# Fitting a minibinder to a helical site on an OsmC-like protein

A binder faces a chemical problem when its site mixes nonpolar and polar groups. It must cover the oily side chains without stranding charges or hydrogen-bonding groups away from water. The target here, a predicted OsmC-like redox protein from Imperialibacter, offered such a surface, with methionine, valine and proline lying among serines, lysines and an arginine.

Target sequence: MAEATVTPNDANFQVSAKIRQHEVMLDEPEDKGGGDTAPTPSEFVCASLAACTTITLQMYIQHKGWEASVESVNVVYETVDGVGTFRRKVVLAGYTQEQLPRLTSVANSCPIHKMLSKANPIDTEIN

Starting minibinder, 65 residues: DPYYSEEQLEEFRGMSPAEQIALLLDFWESRGYDSYARELRADPGQDLEDVFDTMMFFNEFDKNQ

Here is the predicted structure of the unmutated complex.
């Protein structure tokens, strides 16, 4: 189970997220009326997918005892013709050509990838 | 802790290839690993023990998330 509680701060559009014992801020850019003091909600979604991809690959590489490593994962979310798309770029080092198909499949199997690539019900209760 | 015991591996090895494929497909499909399911259906002659190893990695990984 994952849980987060968000409360607004006094600064316009700035919010604090409390996640177990951790706290992070989110905001909006100045041209949208925010303070640009923290990443946006959609930027955190991109970061979550990138982090999940990195960690899943690292765990699999360790499991196999391979010499490969993850150098970076970049994620962009954009809308084309009304359809949102995540575009992910994974930079690996030290892998062999034989390992690459498996590493590709592993990257596509991280929990956040699976969560984002299917429809999920969102149940809303107000008051 | 390895992702599976020698007993689990020997149990898998004791299955027929058809039973092995059925077990692997059931896991892939029921856990939302659709690309692995498609790859196994497209190439059922691949190294099924390596596929089992990968399945057990994701089985243990799913427990820790």
């Amino acid at each position: 189970m994952a849980e987060a509680t968000v409360t607004p701060n006094d600064a316009n559009f700035q919010v604090s997220a409390k996640i177990r014992q951790h706290e992070v801020m989110l905001d909006e850019p100045e041209d949208k009326g925010g303070g640009d003091t923290a990443p946006t909600p959609s930027e955190f979604v991109c970061a979550s997918l990138a982090a999940c991809t990195t960690i899943t690959l690292q765990m699999y590489i360790q499991h196999k005892g391979w010499e490969a490593s993850v150098e970076s994962v970049n994620v962009v979310y954009e809308t084309v013709d009304g359809v949102g798309t995540f575009r992910r770029k994974v930079v690996l080092a030290g892998y062999t050509q034989e390992q690459l198909p498996r590493l590709t499949s592993v990257a596509n199997s991280c929990p956040i990838h699976k969560m984002l690539s299917k429809a999920n019900p969102i149940d809303t209760e107000i008051n | 802790d390895p992702y599976y015991s020698e007993e689990q591996l020997e149990e898998f090895r004791g299955m027929s290839p058809a039973e092995q494929i059925a077990l692997l497909l059931d896991f892939w499909e029921s856990r939302g690993y659709d690309s692995y399911a498609r790859e196994l259906r497209a190439d059922p002659g691949q190294d099924l023990e390596d596929v089992f190893d990968t399945m057990m990695f994701f089985n243990e990984f799913d427990k820790n998330q």

All structures and shifts in binding came from a computer model's assessment of predicted interfaces, not from measurement. Each mutant carried one change to the binder and was compared with the parent sequence, meaning the best design up to that point.

## Phenylalanine 57 to lysine

Changing phenylalanine 57 to lysine made the modelled interaction far weaker. In the binder's fourth helix, Phe57 had rested against the target's Met59, Tyr60 and His63. The mutant could not be placed reliably, so its contacts were unknown. A flexible, charged chain was probably a poor substitute for a flat, nonpolar ring.

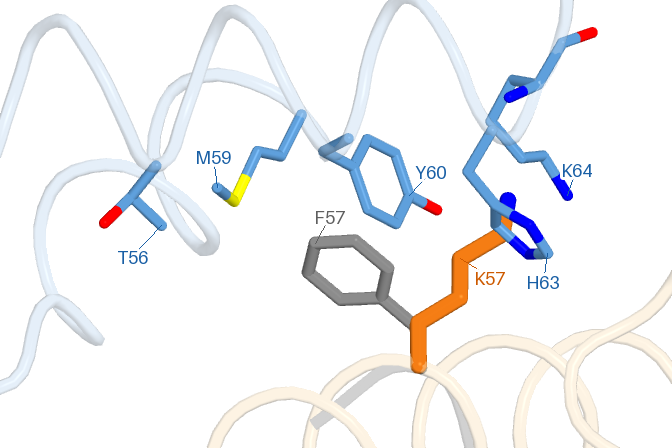
Phenylalanine 57 (gray) to lysine (orange), with the mutant laid onto the parent's pose and target residues Thr56, Met59, Tyr60, His63 and Lys64 in blue. Only one of the repeated predictions is pictured each time, with dashes for its possible hydrogen bonds; the discussion ignores those that don't recur across predictions.

## Phenylalanine 61 to histidine

With histidine replacing phenylalanine 61, the modelled interaction stayed about the same. One helical turn beyond position 57, Phe61 had touched the target's Thr56, Met59 and Pro111. Histidine kept Thr56 and Pro111, lost Met59 and added a hydrogen bond to Thr56. The new bond may have offset the lost nonpolar contact.

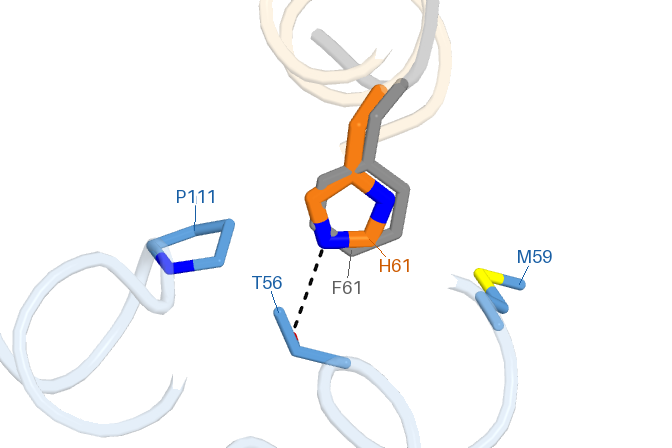
Phenylalanine 61 to histidine, beside target Thr56, Met59 and Pro111.

## Phenylalanine 57 to glutamate

The modelled interaction weakened when phenylalanine 57 became glutamate. The ring's contacts with target Met59, Tyr60 and His63 gave way to an uncertain binding geometry. Since both charges had now fared poorly, the likely problem was trading a hydrophobic ring for a group that prefers water.

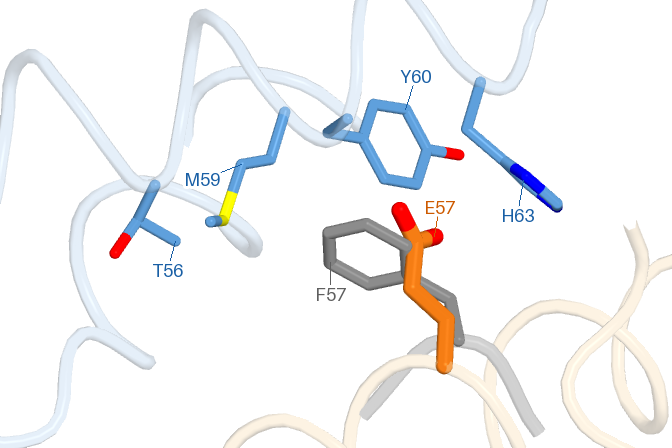
Phenylalanine 57 to glutamate, with target Thr56, Met59, Tyr60 and His63.

## Phenylalanine 61 to methionine

Changing phenylalanine 61 to methionine strengthened the modelled interaction. Methionine touched the same target residues as the ring had, Thr56, Met59 and Pro111, so the contacts alone did not explain the gain. Its flexible, nonpolar chain may have settled among them more comfortably than either ring. This mutant became the parent sequence.

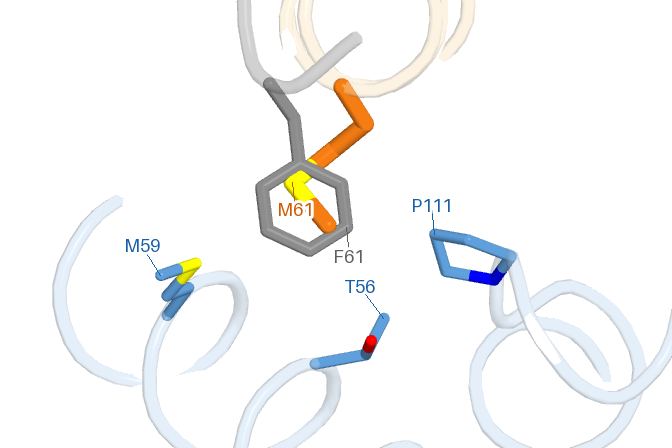
Phenylalanine 61 to methionine, among target Thr56, Met59 and Pro111.

## Alanine 42 to glutamate

Replacing alanine 42 with glutamate left the modelled interaction essentially unchanged. Neither side chain at this position in the binder's third helix made lasting contact with the target, so the added charge apparently had nothing there to act on.

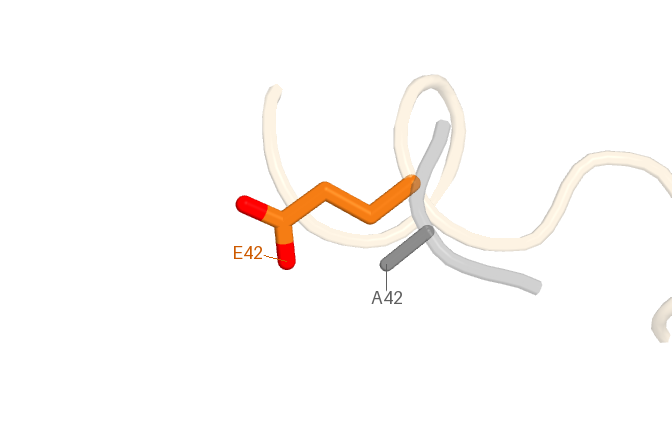
Alanine 42 to glutamate, with no target residue near enough to draw.

## Aspartate 53 to asparagine

Aspartate 53 to asparagine gave a weaker modelled interaction. From the binder's fourth helix, Asp53 had lain against the target's His63, hydrogen-bonded to it and formed a salt bridge with Lys64. The mutant's placement was uncertain. Asparagine has nearly the same shape but no charge, which suggested that the salt bridge mattered.

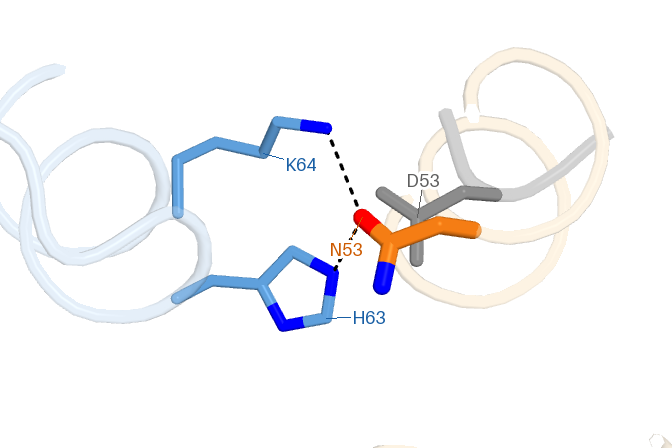
Aspartate 53 to asparagine, near target His63 and Lys64.

## Aspartate 53 to glutamate

When aspartate 53 became glutamate, the modelled interaction grew far weaker, and no dependable arrangement of the complex emerged. Charge alone was therefore not enough. The extra methylene group may have pushed the carboxylate past the spot where it could engage both His63 and Lys64 of the target.

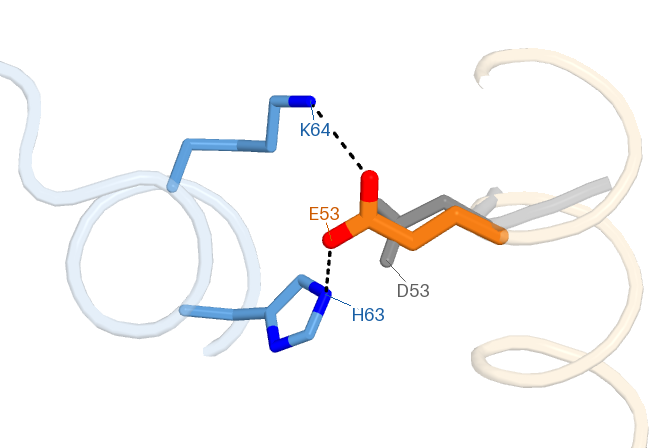
Aspartate 53 to glutamate, near target His63 and Lys64.

## Serine 30 to glutamate

Changing serine 30 to glutamate made little difference to the modelled interaction. This position in the binder's second helix had no persistent target contact before or after, which probably explained its tolerance of a larger, charged residue.

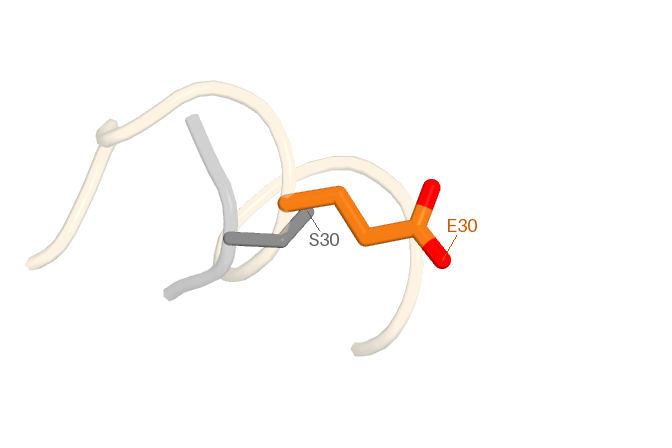
Serine 30 to glutamate, with no target residue within drawing range.

## Glutamine 65 to tyrosine

The modelled interaction held roughly level with tyrosine in place of glutamine 65. At the binder's C-terminal end, glutamine had touched the target's Pro111. Tyrosine reached Ile112 as well, and binder Phe57 gained contact with target Thr56. These additions brought no clear benefit, perhaps because chain ends tend to be mobile, and the parent sequence was kept.

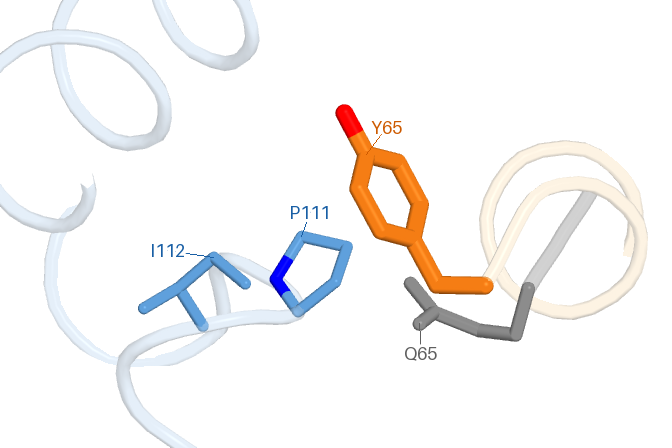
Glutamine 65 to tyrosine, beside target Pro111 and Ile112.

## Glutamate 39 to serine

Shortening glutamate 39 to serine had no appreciable effect on the modelled interaction. In the parent sequence, this third-helix residue only grazed the target's Ser105, and serine made no consistent contact. There was apparently little to lose.

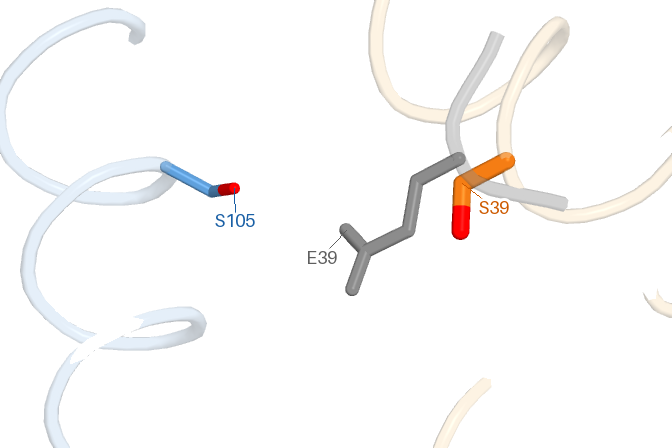
Glutamate 39 to serine, near target Ser105.

## Phenylalanine 57 to lysine, with methionine 61 present

Phenylalanine 57 to lysine, now made in the Met61 parent sequence, again left the modelled interaction far weaker. No trustworthy placement replaced the ring's fit against target Met59, Tyr60 and His63. The nearby methionine evidently could not compensate.

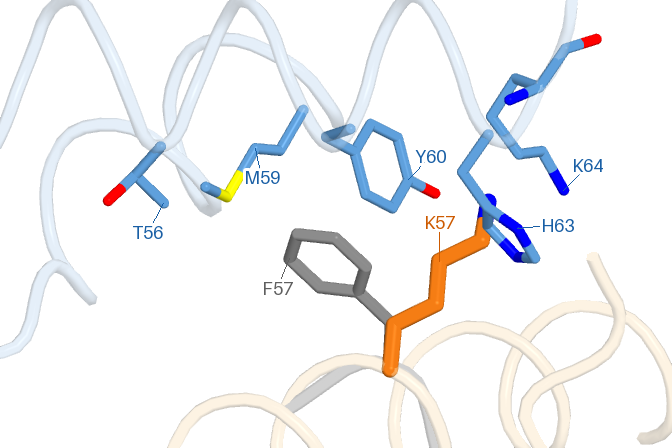
Phenylalanine 57 to lysine, laid onto the parent's pose, with target Thr56, Met59, Tyr60, His63 and Lys64.

## Tyrosine 33 to glutamine

A weaker modelled interaction followed the change of tyrosine 33 to glutamine. From a binder loop, Tyr33 had leaned on the target's Ser109 and Lys114 and hydrogen-bonded to the lysine. Glutamine touched and hydrogen-bonded to Ser109 but lost Lys114.

Binder Arg31 also shifted, exchanging its backbone hydrogen bond with target Lys114 for one to the backbone of Ser109, while its side chain moved against Lys114. Losing the tyrosine's hold and bringing two positive charges together may both have contributed.

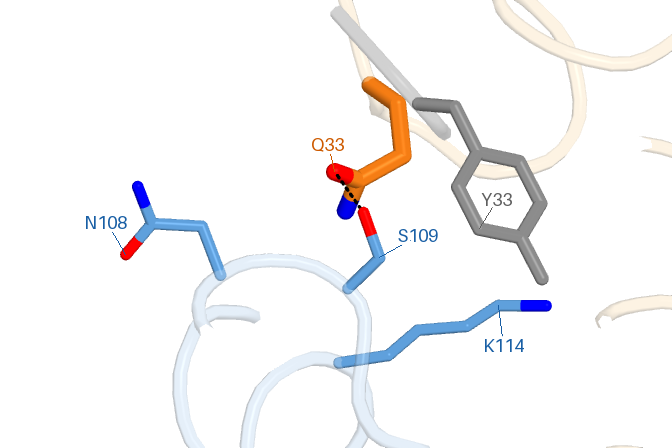
Tyrosine 33 to glutamine, with target Asn108, Ser109 and Lys114.

## Phenylalanine 57 to glutamine

Glutamine in place of phenylalanine 57 weakened the modelled interaction greatly and left the binder's position unresolved. Because glutamine is neutral, charge could not be the whole explanation at this position. All three replacements lacked the broad, nonpolar face that had met target Met59, Tyr60 and His63.

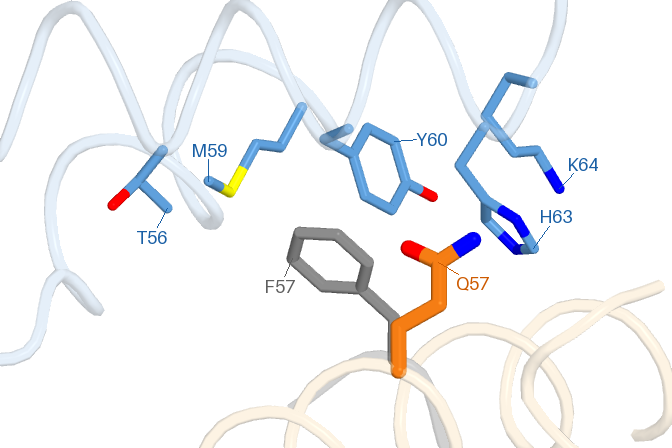
Phenylalanine 57 to glutamine, laid onto the parent's pose, with target Thr56, Met59, Tyr60, His63 and Lys64.

## Tyrosine 33 to leucine

Changing tyrosine 33 to leucine produced a far weaker modelled interaction, with no reliable structure to inspect. Leucine is hydrophobic, but it lacks tyrosine's reach and hydroxyl. Taken with the glutamine mutant, this suggested that the target's Ser109 and Lys114 suited a ring and a polar tip together.

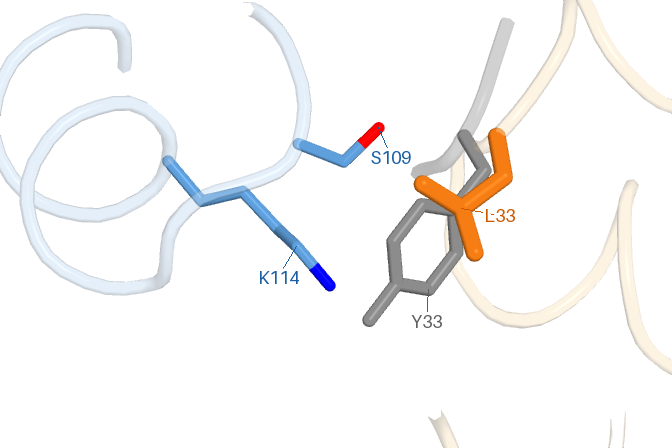
Tyrosine 33 to leucine, near target Ser109 and Lys114.

## Aspartate 53 to glutamine

The modelled interaction became weaker with aspartate 53 changed to glutamine, and the mutant's contacts could not be established. Glutamine is both longer and uncharged, so it probably could not reproduce aspartate's bonds to target His63 and Lys64. Why it cost less than glutamate remained unclear.

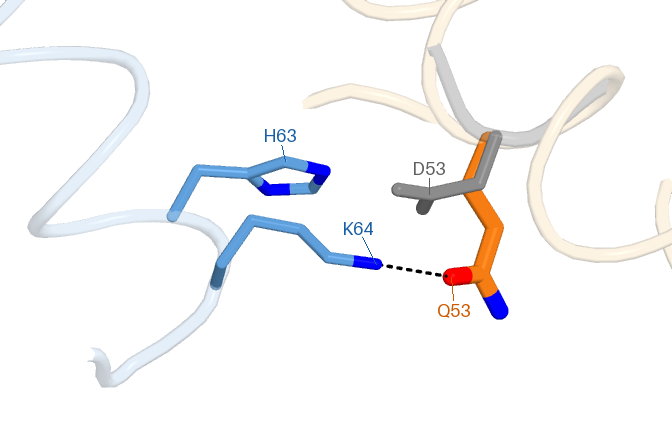
Aspartate 53 to glutamine, near target His63 and Lys64.

## Tyrosine 36 to phenylalanine

Changing tyrosine 36 to phenylalanine made the modelled interaction far stronger. In the binder's third helix, Tyr36 had touched the target's Ser105 and hydrogen-bonded to the backbone of Val106. Phenylalanine gave up that bond but nestled against Arg102, Ser105, Val106 and Ser109. Binder Ser35 gained contact and a hydrogen bond with target Ser105, and binder Glu39 formed a salt bridge with target Arg102.

Removing the hydroxyl may have let the ring, and its helix, sit closer to the target. The change was carried forward.

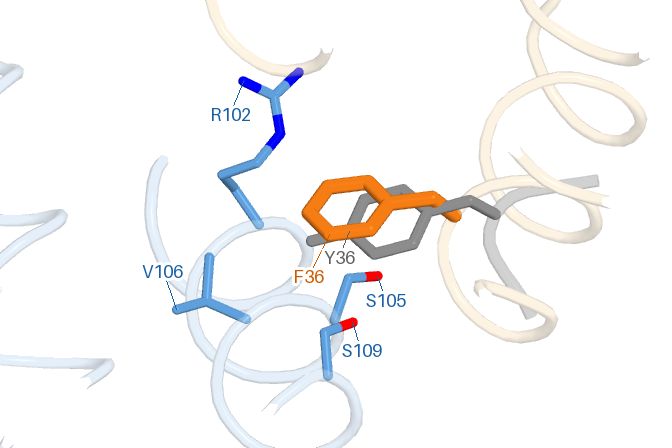
Tyrosine 36 to phenylalanine, with target Arg102, Ser105, Val106 and Ser109.

## The resulting design

The best design combined phenylalanine 61 to methionine with tyrosine 36 to phenylalanine. Its modelled interaction was far stronger than that of the starting binder, and its interface was predicted with confidence.

Final sequence: DPYYSEEQLEEFRGMSPAEQIALLLDFWESRGYDSFARELRADPGQDLEDVFDTMMFFNEMDKNQ

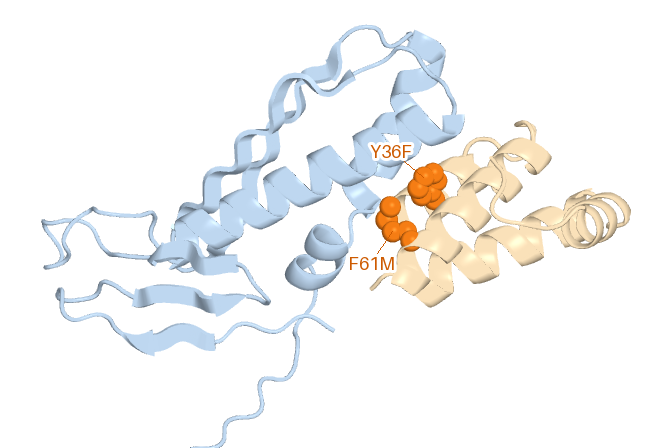
The whole final complex, with the target in pale blue, the binder in pale orange and the changed side chains, Phe36 and Met61, as orange spheres.

## What this target wants from a binder

The predictions favored three nonpolar side chains on the binder: phenylalanine at 57 against target Met59, Tyr60 and His63, phenylalanine at 36 against Arg102, Ser105, Val106 and Ser109, and methionine at 61 beside Thr56 and Pro111. They also favored two precisely fitted polar residues, a short, charged aspartate at 53 for target His63 and Lys64, and tyrosine at 33 for Ser109 and Lys114. Binder Asp50, Thr54 and Phe58 contacted the target too, but were never varied.

The predictions argued against polar or charged replacements at 57, a longer or neutral residue at 53, losing the tyrosine at 33, and a hydroxyl on the ring at 36. The changes tried at 30, 39, 42 and 65 mattered little, although Glu39 gained its salt bridge only after it was tested. Overall, the model favored refining the nonpolar fit while preserving the polar pairings at 33 and 53.